The target is a methyltransferase small domain-containing protein from Propionibacteriaceae, possibly just one domain of it.

Target sequence: MRGGIMFSMQQSWFDDSDGFDIALRWRESPDGEVFELIVNGMFAMDSVDASSELELARLAPPASRRVLVGGLGLGFTAGDLLDRLPDAAVTVAELSSALIGWAREGIVPGLARVAQDPRATLWHVDVAEALRTTSDWDAILLDVDNGPGFLIHDSNATLYGGSLLSAARDALAPGGLLAIWCENATPSLDAALRELGGDVWQVEVPVERDGHQITYAIHCLRR

The binder is a helical minibinder of 64 residues, starting from: DELYNWRKDRFLEIILDILFSYRRGNGSIPKEEYKRFLSLYRRHPGNYEFTEEEEEILERAIRR

Predicted complex (target, then binder):
Amino acid sequence: MRGGIMFSMQQSWFDDSDGFDIALRWRESPDGEVFELIVNGMFAMDSVDASSELELARLAPPASRRVLVGGLGLGFTAGDLLDRLPDAAVTVAELSSALIGWAREGIVPGLARVAQDPRATLWHVDVAEALRTTSDWDAILLDVDNGPGFLIHDSNATLYGGSLLSAARDALAPGGLLAIWCENATPSLDAALRELGGDVWQVEVPVERDGHQITYAIHCLRR
Amino acid sequence: DELYNWRKDRFLEIILDILFSYRRGNGSIPKEEYKRFLSLYRRHPGNYEFTEEEEEILERAIRR
């Protein structure tokens, strides 16, 4: 027996229509129901430990009125904003039409709550396009498990250190916050943000998964 | 790195659980969705080694 396999009722959904694979699983566990999100053959997140998604949301300035969230996920970041910031309009840039659809269908209660809130807009768009075509955000919160266009360490992906990060900075209102979730503290991203000016810092989010200590990082820039 | 490998292993755990749930008659996934999840696994394989029982189950699903 490969521990944990086949212990509970489950249901799953899958889509590959947007040029990438996305799957959602619901299952029961002894501690309640669990939702799991998989993107392009990689575990993306679950409902068991959303601490980093909540920490990302909590970085938004308390008086924020216009917030852009890159990546819908399971709705934890957007949901926390809607709960804590009653006057905020929250726009979520999400590349997967299927994930938006699942949110609207009510499959995941936390996503359904976001999809049904009149202060929230689920926008089927690449976050890079959203950053280039919009402005005056009090907070831009990016939780993207993204491809080459966002990776600074790729020798051919200096675009993130240049035009994309510049677009994000330029899309902020004065005094606005840019916060970028990363799997690890990323020195090259930190350096690229410092070149843009403003106040730059990091927030560490330690978590334990399957006996492993993992420390996520949120890279921040205040305009 | 360690986080990347963990995310890959977690994906495999989930996909295998889905696939074997159907084959044991659990009924948690329709047959057409089973084929789609098997295709997802094949597009994103990992270093996971199947047991002989698991290989037999997957082989039967492919041939049906």
């Amino acid at each position: 027996m490969r521990g944990g396999i086949m212990f509970s009722m489950q249901q799953s959904w899958f889509d590959d229509s947007d040029g990438f694979d996305i799957a959602l699983r619901w299952r029961e566990s002894p501690d309640g129901e669990v939702f799991e999100l998989i993107v392009n053959g990689m575990f993306a997140m679950d409902s068991v430990d959303a601490s980093s998604e909540l920490e990302l949301a909590r970085l938004a300035p308390p008086a924020s009125r216009r917030v852009l969230v890159g990546g819908l996920g399971l709705g934890f970041t957007a949901g926390d904003l809607l709960d804590r910031l009653p006057d905020a309009a929250v726009t979520v840039a999400e590349l997967s039409s299927a994930l938006i659809g699942w949110a609207r269908e009510g499959i995941v209660p936390g996503l359904a709550r976001v999809a049904q809130d009149p202060r929230a807009t689920l926008w089927h768009v690449d976050v890079a396009e959203a950053l280039r075509t919009t402005s005056d955000w009090d907070a831009i919160l990016l939780d993207v498990d993204n491809g080459p266009g966002f990776l600074i360490h790729d020798s051919n992906a200096t675009l993130y250190g240049g035009s994309l990060l510049s677009a994000a900075r330029d899309a902020l209102a004065p005094g606005g916050l840019l916060a970028i979730w990363c799997e690890n503290a990323t020195p090259s991203l930190d350096a690229a943000l410092r070149e843009l000016g403003g106040d730059v810092w990091q927030v560490e989010v330690p978590v334990e998964r399957d006996g492993h200590q993992i420390t996520y990082a949120i890279h921040c820039l205040r305009r | 790195d360690e986080l990347y490998n963990w995310r890959k292993d977690r994906f495999l755990e989930i996909i295998l659980d889905i696939l074997f749930s159907y084959r044991r008659g659990n009924g948690s996934i329709p047959k057409e969705e089973y084929k789609r999840f098997l295709s997802l696994y094949r597009r994103h394989p990992g270093n996971y080694e199947f047991t002989e029982e698991e290989e037999e189950i997957l082989e039967r699903a492919i041939r049906r």

The site lies across target strands and their adjoining loops. It mixes nonpolar side chains, including Phe14, Ile38, Met42, Phe43 and Ile214, with charged ones such as Asp21, Arg25, Glu36 and Glu183. The binder meets it mainly through its first two helices. All structures and binding outcomes here are computational estimates, and none has been measured.

Each variant is built on the baseline, the best design so far, and compared with it. Changes are always to the binder.

## Variant 1: L3W

Leu3, early in the binder's first helix, rests against target Glu183, Ile214 and Tyr216. With tryptophan there, predicted binding is weaker. No reliable bound arrangement emerges, so it is only an inference that the double ring is too bulky for the space leucine fills. Leu3 stays.

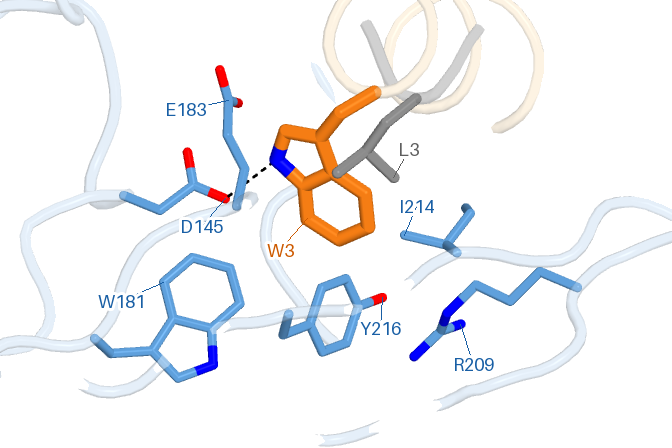
L3W near target Glu183, Ile214 and Tyr216, with the old side chain gray, the new one orange and target residues blue. Throughout, dashed lines are the polar contacts of just the one model drawn; the text follows the consensus of the predictions, so the two can differ.

## Variant 2: N26D+H44Y

Both changes fall in binder loops. Asn26 has no steady contact, while His44 hydrogen-bonds to target Asp21 and lies against Asn40 and Gly41. The pair outperforms the start in silico and becomes the baseline.

Tyr44 keeps those contacts, adds a hydrogen bond to target Asn40 and packs against Asp21. Asp26 only grazes target Ser8. Tyrosine's longer reach is a plausible explanation, though neither change is tested alone.

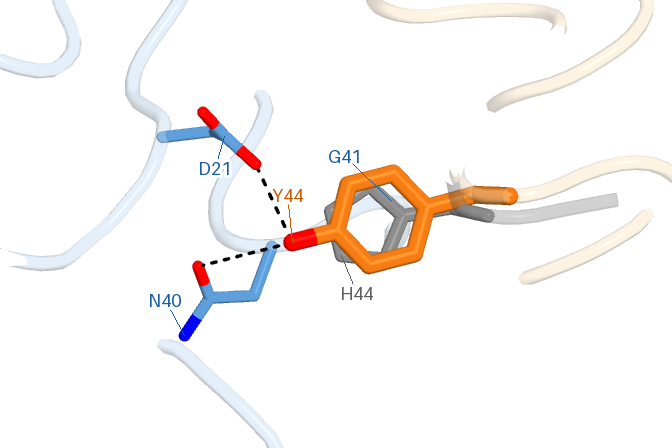
H44Y beside target Asp21, Asn40 and Gly41.

## Variant 3: R10Q+R36H+F37Y

Arg10, in the first helix, lies on target Phe43 near the like-charged Arg27. In the second helix, Arg36 touches target Phe14 and hydrogen-bonds to its backbone, and Phe37 covers target Ser12, Trp13, Phe14 and Ala23. Predicted affinity is much lower, and the binder cannot be placed confidently. Any relief of charge repulsion seems outweighed by disturbing both helices, and the baseline stands.

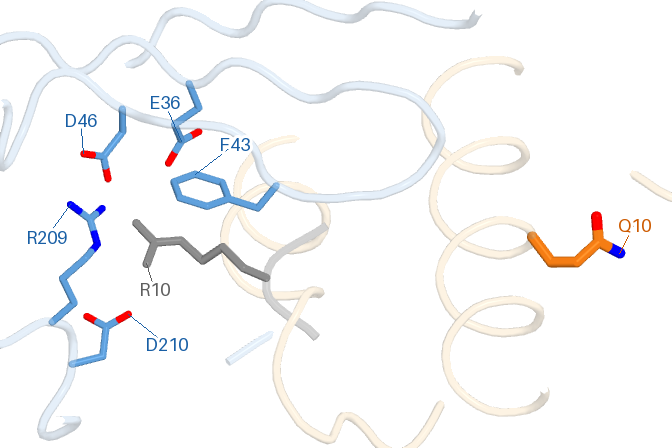
R10Q laid onto the baseline pose, near target Glu36, Phe43 and Asp46.

## Variant 4: I14F+R43P+E54Y

The first helix's Ile14 sits among target Arg25, Glu36, Ile38 and Phe43. Arg43, in the second, forms a salt bridge with target Asp21, and Glu54, in the third, has no lasting contact. This is a far poorer predicted binder, without a dependable pose, and is dropped. Phenylalanine may crowd the interface, while proline removes a charge and could distort the helix.

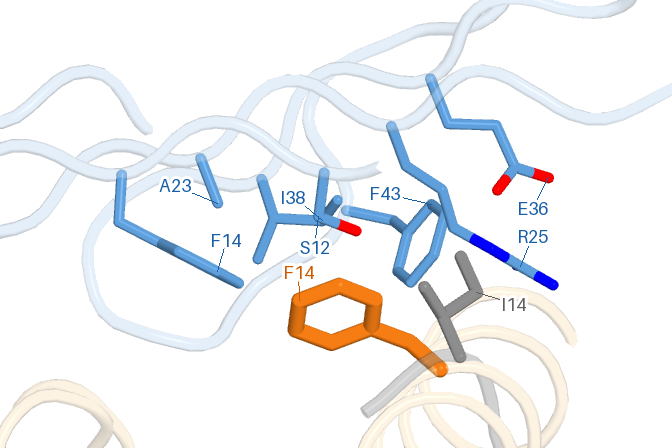
I14F among target Arg25, Glu36, Ile38 and Phe43.

## Variant 5: R10W+F11R+F20W

Along the first helix, Arg10 touches target Phe43, Phe11 covers target Ile38, Gly41 and Met42, and Phe20 makes no consistent contact. Together the changes are expected to hurt badly, and none is kept. The pose is unresolved, but placing arginine's charge on a nonpolar patch is one possible cost.

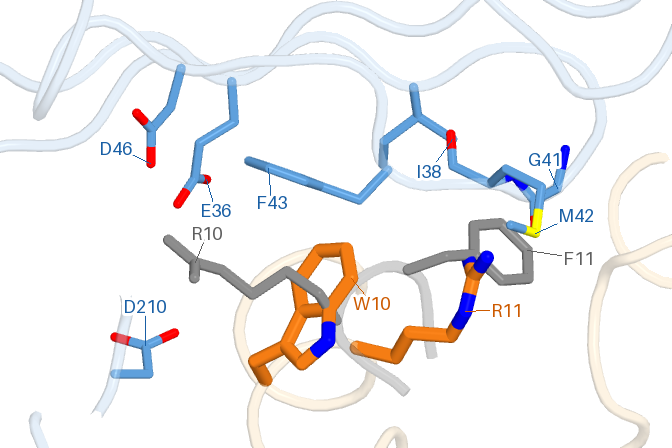
R10W+F11R overlaid on the baseline pose, with target Glu36, Ile38, Met42 and Phe43.

## Variant 6: F11H

Phe11 now changes alone, over the same target Ile38, Gly41 and Met42. Predicted binding is much weaker, with no trustworthy pose. Histidine is also a flat ring, so its polarity is the likely problem on this patch. Phe11 stays.

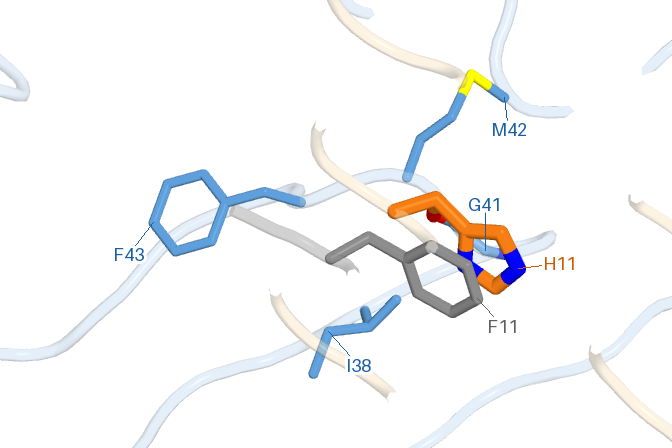
F11H next to target Ile38, Gly41, Met42 and Phe43.

## Variant 7: R7W+F20Q

Arg7, in the first helix, forms a salt bridge with target Glu183, touches Met42 and hydrogen-bonds to the Phe43 backbone. Binder Phe20 has no regular partner on the target. The variant underperforms greatly in silico, cannot be positioned reliably and is set aside. Tryptophan cannot replace arginine's charge, and glutamine might separately weaken the binder's own packing.

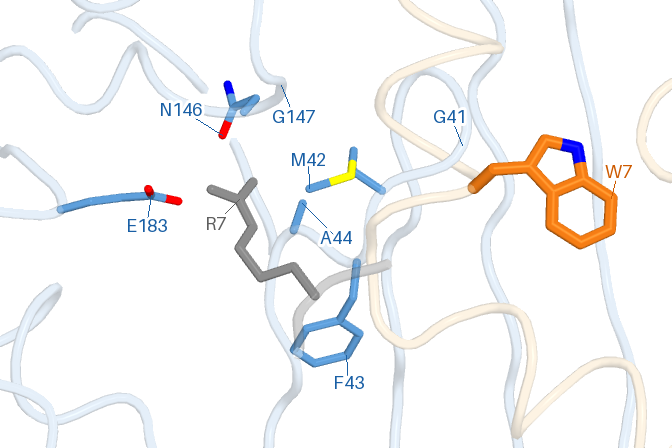
R7W placed on the baseline pose, near target Met42, Phe43 and Glu183.

## Variant 8: R10E+F11Q+Y48W

Arg10 lies by target Arg27 and Phe43, Phe11 covers the target's Ile38 patch, and the binder's loop residue Tyr48 has no steady contact. Predicted affinity is far lower, so the baseline holds. With no convincing pose, the reasons are inferred: glutamine is polar, like the histidine tried at position 11, and Glu10 could be repelled by target Glu36 and Asp46.

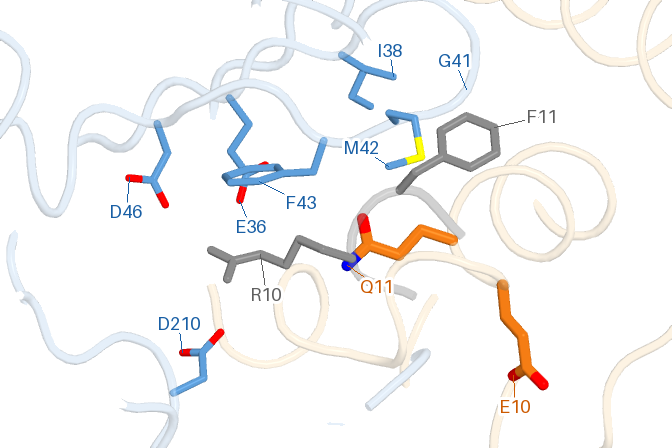
R10E+F11Q laid onto the baseline pose, with target Glu36, Ile38, Phe43 and Asp46.

## Variant 9: Y4I

Tyr4, in the first helix, leans on target Met42. Isoleucine makes a much poorer predicted binder, with an uncertain pose, and is not kept. That modest contact hardly explains so large an effect; tyrosine may also support the binder's fold.

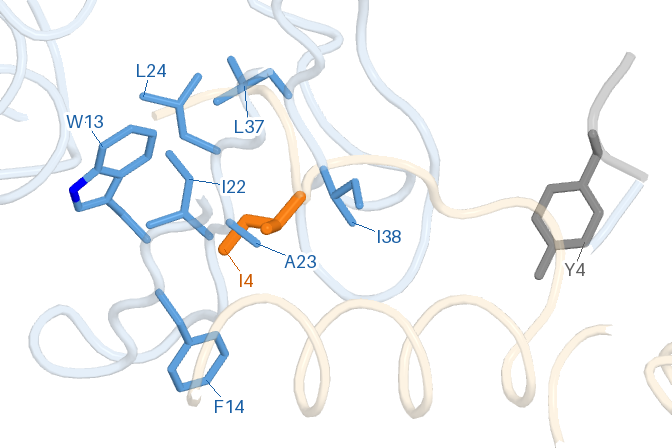
Y4I overlaid on the baseline pose, with target Trp13, Phe14, Ala23 and Ile38 among the residues drawn.

## Variant 10: F11L+E54D

Phe11 contacts target Ile38, Gly41 and Met42, whereas Glu54 has no stable target partner. Predicted binding is essentially unchanged, and the baseline is retained. Leu11 touches only target Ile38, Asp54 remains uninvolved, and binder Glu2 gains contacts with target His212 and Gln213. Set beside histidine, leucine suggests that nonpolar character matters more than a ring at position 11.

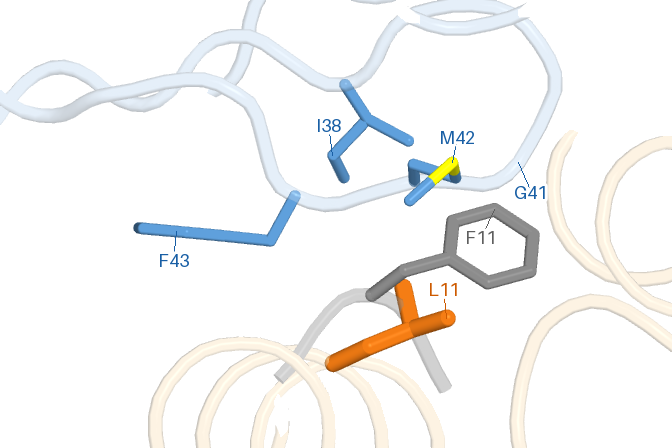
F11L beside target Ile38, Gly41, Met42 and Phe43.

## Variant 11: W6Y

Trp6, in the first helix, packs against target Phe43, Arg209 and His212 and hydrogen-bonds to Asp210. Predicted affinity is higher with tyrosine, which joins the baseline.

Tyr6 loses the hydrogen bond but keeps the packing and extends it to target Asp210 and Ile214. Binder Glu2 now lies against target Gln213 and Ile214, and Leu3 against target Tyr216, while binder Tyr4 and Lys8 leave target Met42. The smaller ring may let this end of the helix settle closer to the target's Ile214 strand.

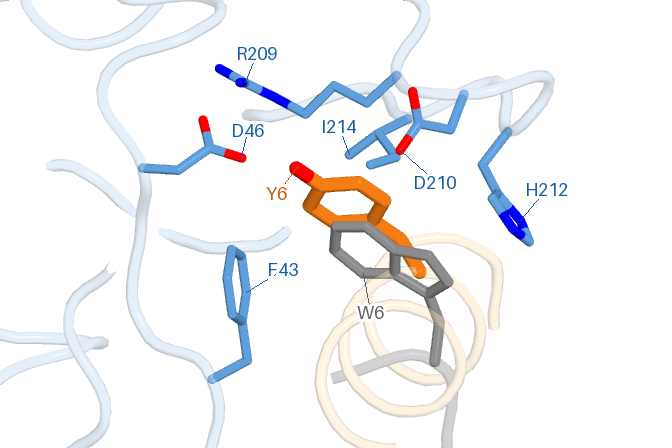
W6Y among target Phe43, Arg209, Asp210, His212 and Ile214.

## Variant 12: F37Y

Phe37 rests on target Ser12 and Phe14. Adding a hydroxyl is expected to hurt, so phenylalanine stays. Tyr37 does form hydrogen bonds, to target Ser12 and the backbone of Trp13 and Phe14, but no longer packs against Ser12. Those bonds may not repay the cost of stripping water from the hydroxyl.

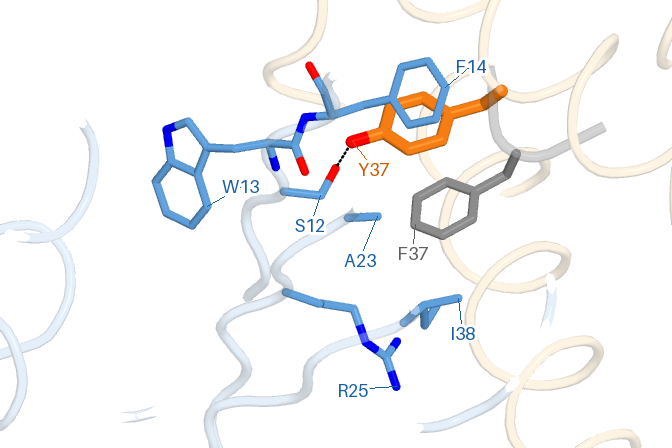
F37Y near target Ser12, Trp13 and Phe14.

## Variant 13: D9E+I29V+R43K

Asp9, in the first helix, hydrogen-bonds to target His212. Ile29, in a loop, touches target Gln10, and Arg43 pairs with target Asp21. These conservative changes give stronger predicted binding, and all are carried forward.

Glu9 and Lys43 preserve the polar interactions and add packing against the same partners, while Val29 still meets target Gln10. Binder Ile18 also gains contact with target Arg25, and binder Ser21 bonds to target Gln10. Adjusting length while keeping chemistry may improve the fit, but no single change can be credited.

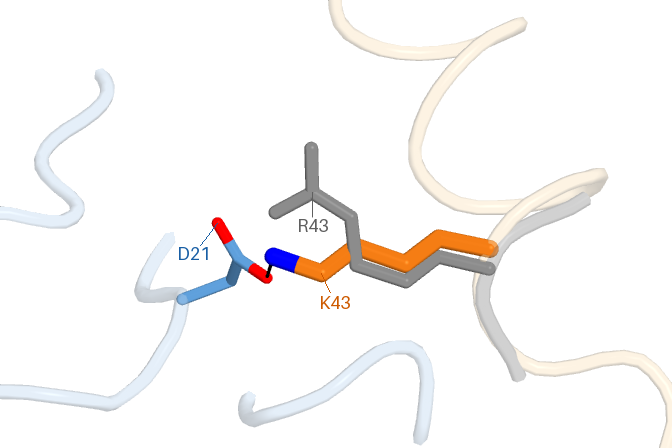
R43K beside target Asp21.

## Variant 14: D26H+R36K+Y48N

Asp26 just brushes target Phe7, and Arg36 lies on target Phe14. In this baseline, Tyr48 contacts target Met42 and hydrogen-bonds to the Phe43 backbone. The variant underperforms by a wide margin in silico and is dropped.

Lys36 still reaches target Phe14, but His26 and Asn48 hold no steady contacts, and binder Glu9 loses target His212. Losing the tyrosine's ring and reach is a plausible contributor, though it is not isolated.

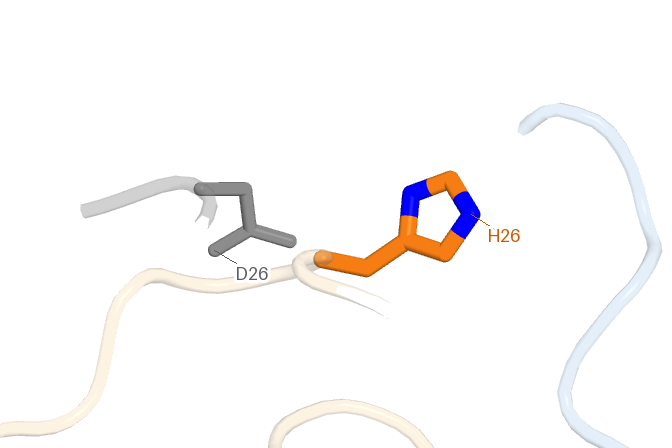
D26H with the old binder laid onto the new pose and no target residue close enough to draw.

## Variant 15: R10L+D17F+D26N

Arg10 now forms salt bridges with target Glu36 and Asp46. Asp17, further along the first helix, forms one with target Arg25, and Asp26 skims target Phe7. Predicted binding is far weaker, and the baseline stays. No pose is well defined, but replacing paired charges with nonpolar groups probably leaves the target's charges unsatisfied.

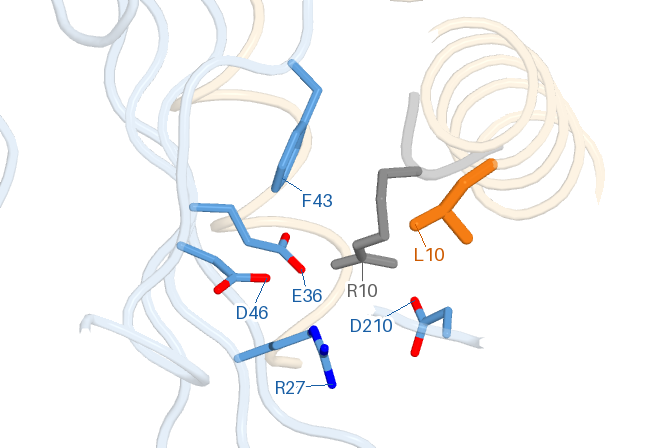
R10L placed on the baseline pose, near target Arg27, Glu36, Phe43 and Asp46.

## Variant 16: R7K+R36Y+F37Y

Arg7 touches target Phe43 and bonds to its backbone. Arg36 and Phe37 share target Phe14, with Phe37 also on target Ser12. The result is a poorer predicted binder and is not adopted.

Lys7 stays against target Phe43, bonding only backbone to backbone. Tyr36 meets target Phe14 and Ala23, Tyr37 bonds to target Ser12, and binder Glu9 loses target His212. F37Y was unfavorable alone and may contribute here too.

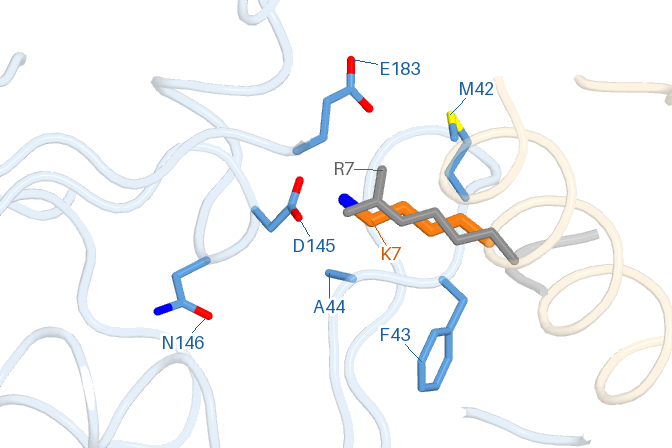
R7K near target Phe43, Asp145 and Glu183.

## Variant 17: G27P+R36Y

Gly27, in a binder loop, makes glancing contact with target Arg2, and Arg36 rests on target Phe14. Predicted affinity is lower, so neither change is kept. Pro27 reaches target Phe7 and Tyr36 retains target Phe14, but binder Glu2 and Glu9 each lose an interaction with target His212. A stiffer loop or the missing positive charge could be responsible; the contacts do not settle it.

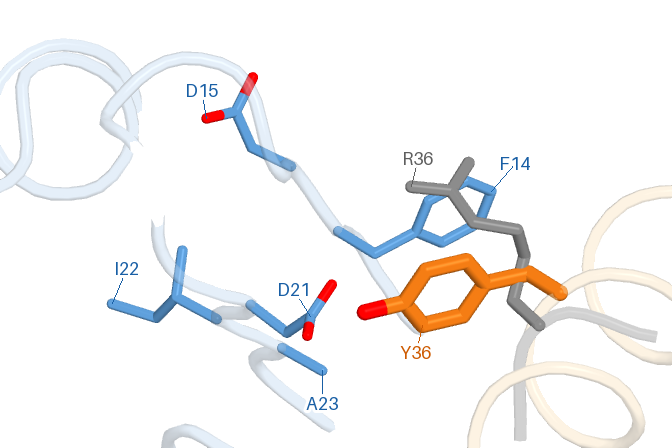
R36Y near target Phe14, Asp15, Asp21 and Ala23.

## Variant 18: N5E+R24Q

In the first helix, Asn5 scarcely reaches target His212 and Arg24 has no persistent contact. Predicted affinity is about the same, and the baseline remains. Glu5 and Gln24 are just as peripheral, which probably explains the tolerance.

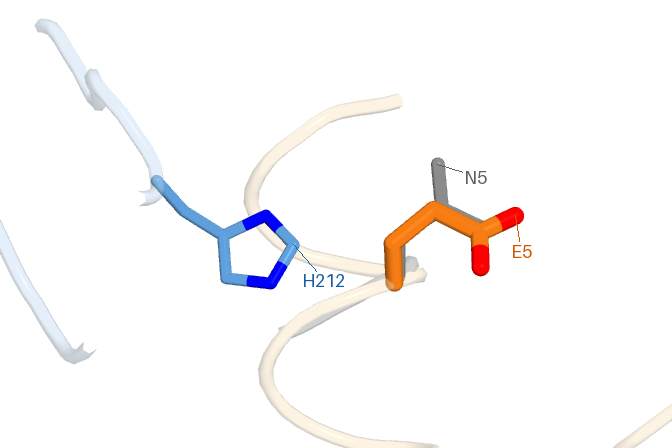
N5E beside target His212.

## The final design

The best design is variant 13, carrying W6Y+D9E+N26D+I29V+R43K+H44Y. Its predicted binding is much stronger than that of the start, and its interface is modelled with confidence.

Final sequence: DELYNYRKERFLEIILDILFSYRRGDGSVPKEEYKRFLSLYRKYPGNYEFTEEEEEILERAIRR

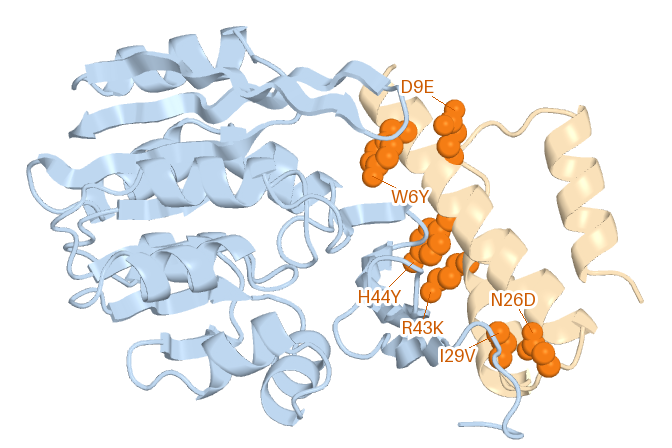
The final complex, with the target pale blue, the binder pale orange and side chains that differ from the start as orange spheres.

## What this target wants

The predictions favor a first helix with closely fitted packing residues: Leu3 against target Ile214 and Tyr216, Tyr6 by target Phe43 and His212, and Ile14 on target Ile38 and Phe43. Binder position 11 appears to need a nonpolar side chain, phenylalanine or leucine, and position 4 prefers tyrosine to isoleucine. On the second helix, Phe37 suits target Ser12 and Phe14.

Around this packing, the favored design matches polar groups: Arg7 with the target's Phe43 backbone, Glu9 with target His212, Arg10 with target Glu36 and Asp46, Asp17 with target Arg25, and Lys43 with target Asp21. The binder's Tyr44 and Tyr48 combine packing and hydrogen bonds along target Asn40 to Phe43. These positions were only changed in combination, so their individual importance is less certain.

The predictions argue against tryptophan at binder positions 3 and 6, polar residues at 11 and, more tentatively, removing paired charges or putting proline in the second helix. They also disfavor tyrosine at 37, despite its extra hydrogen bonds.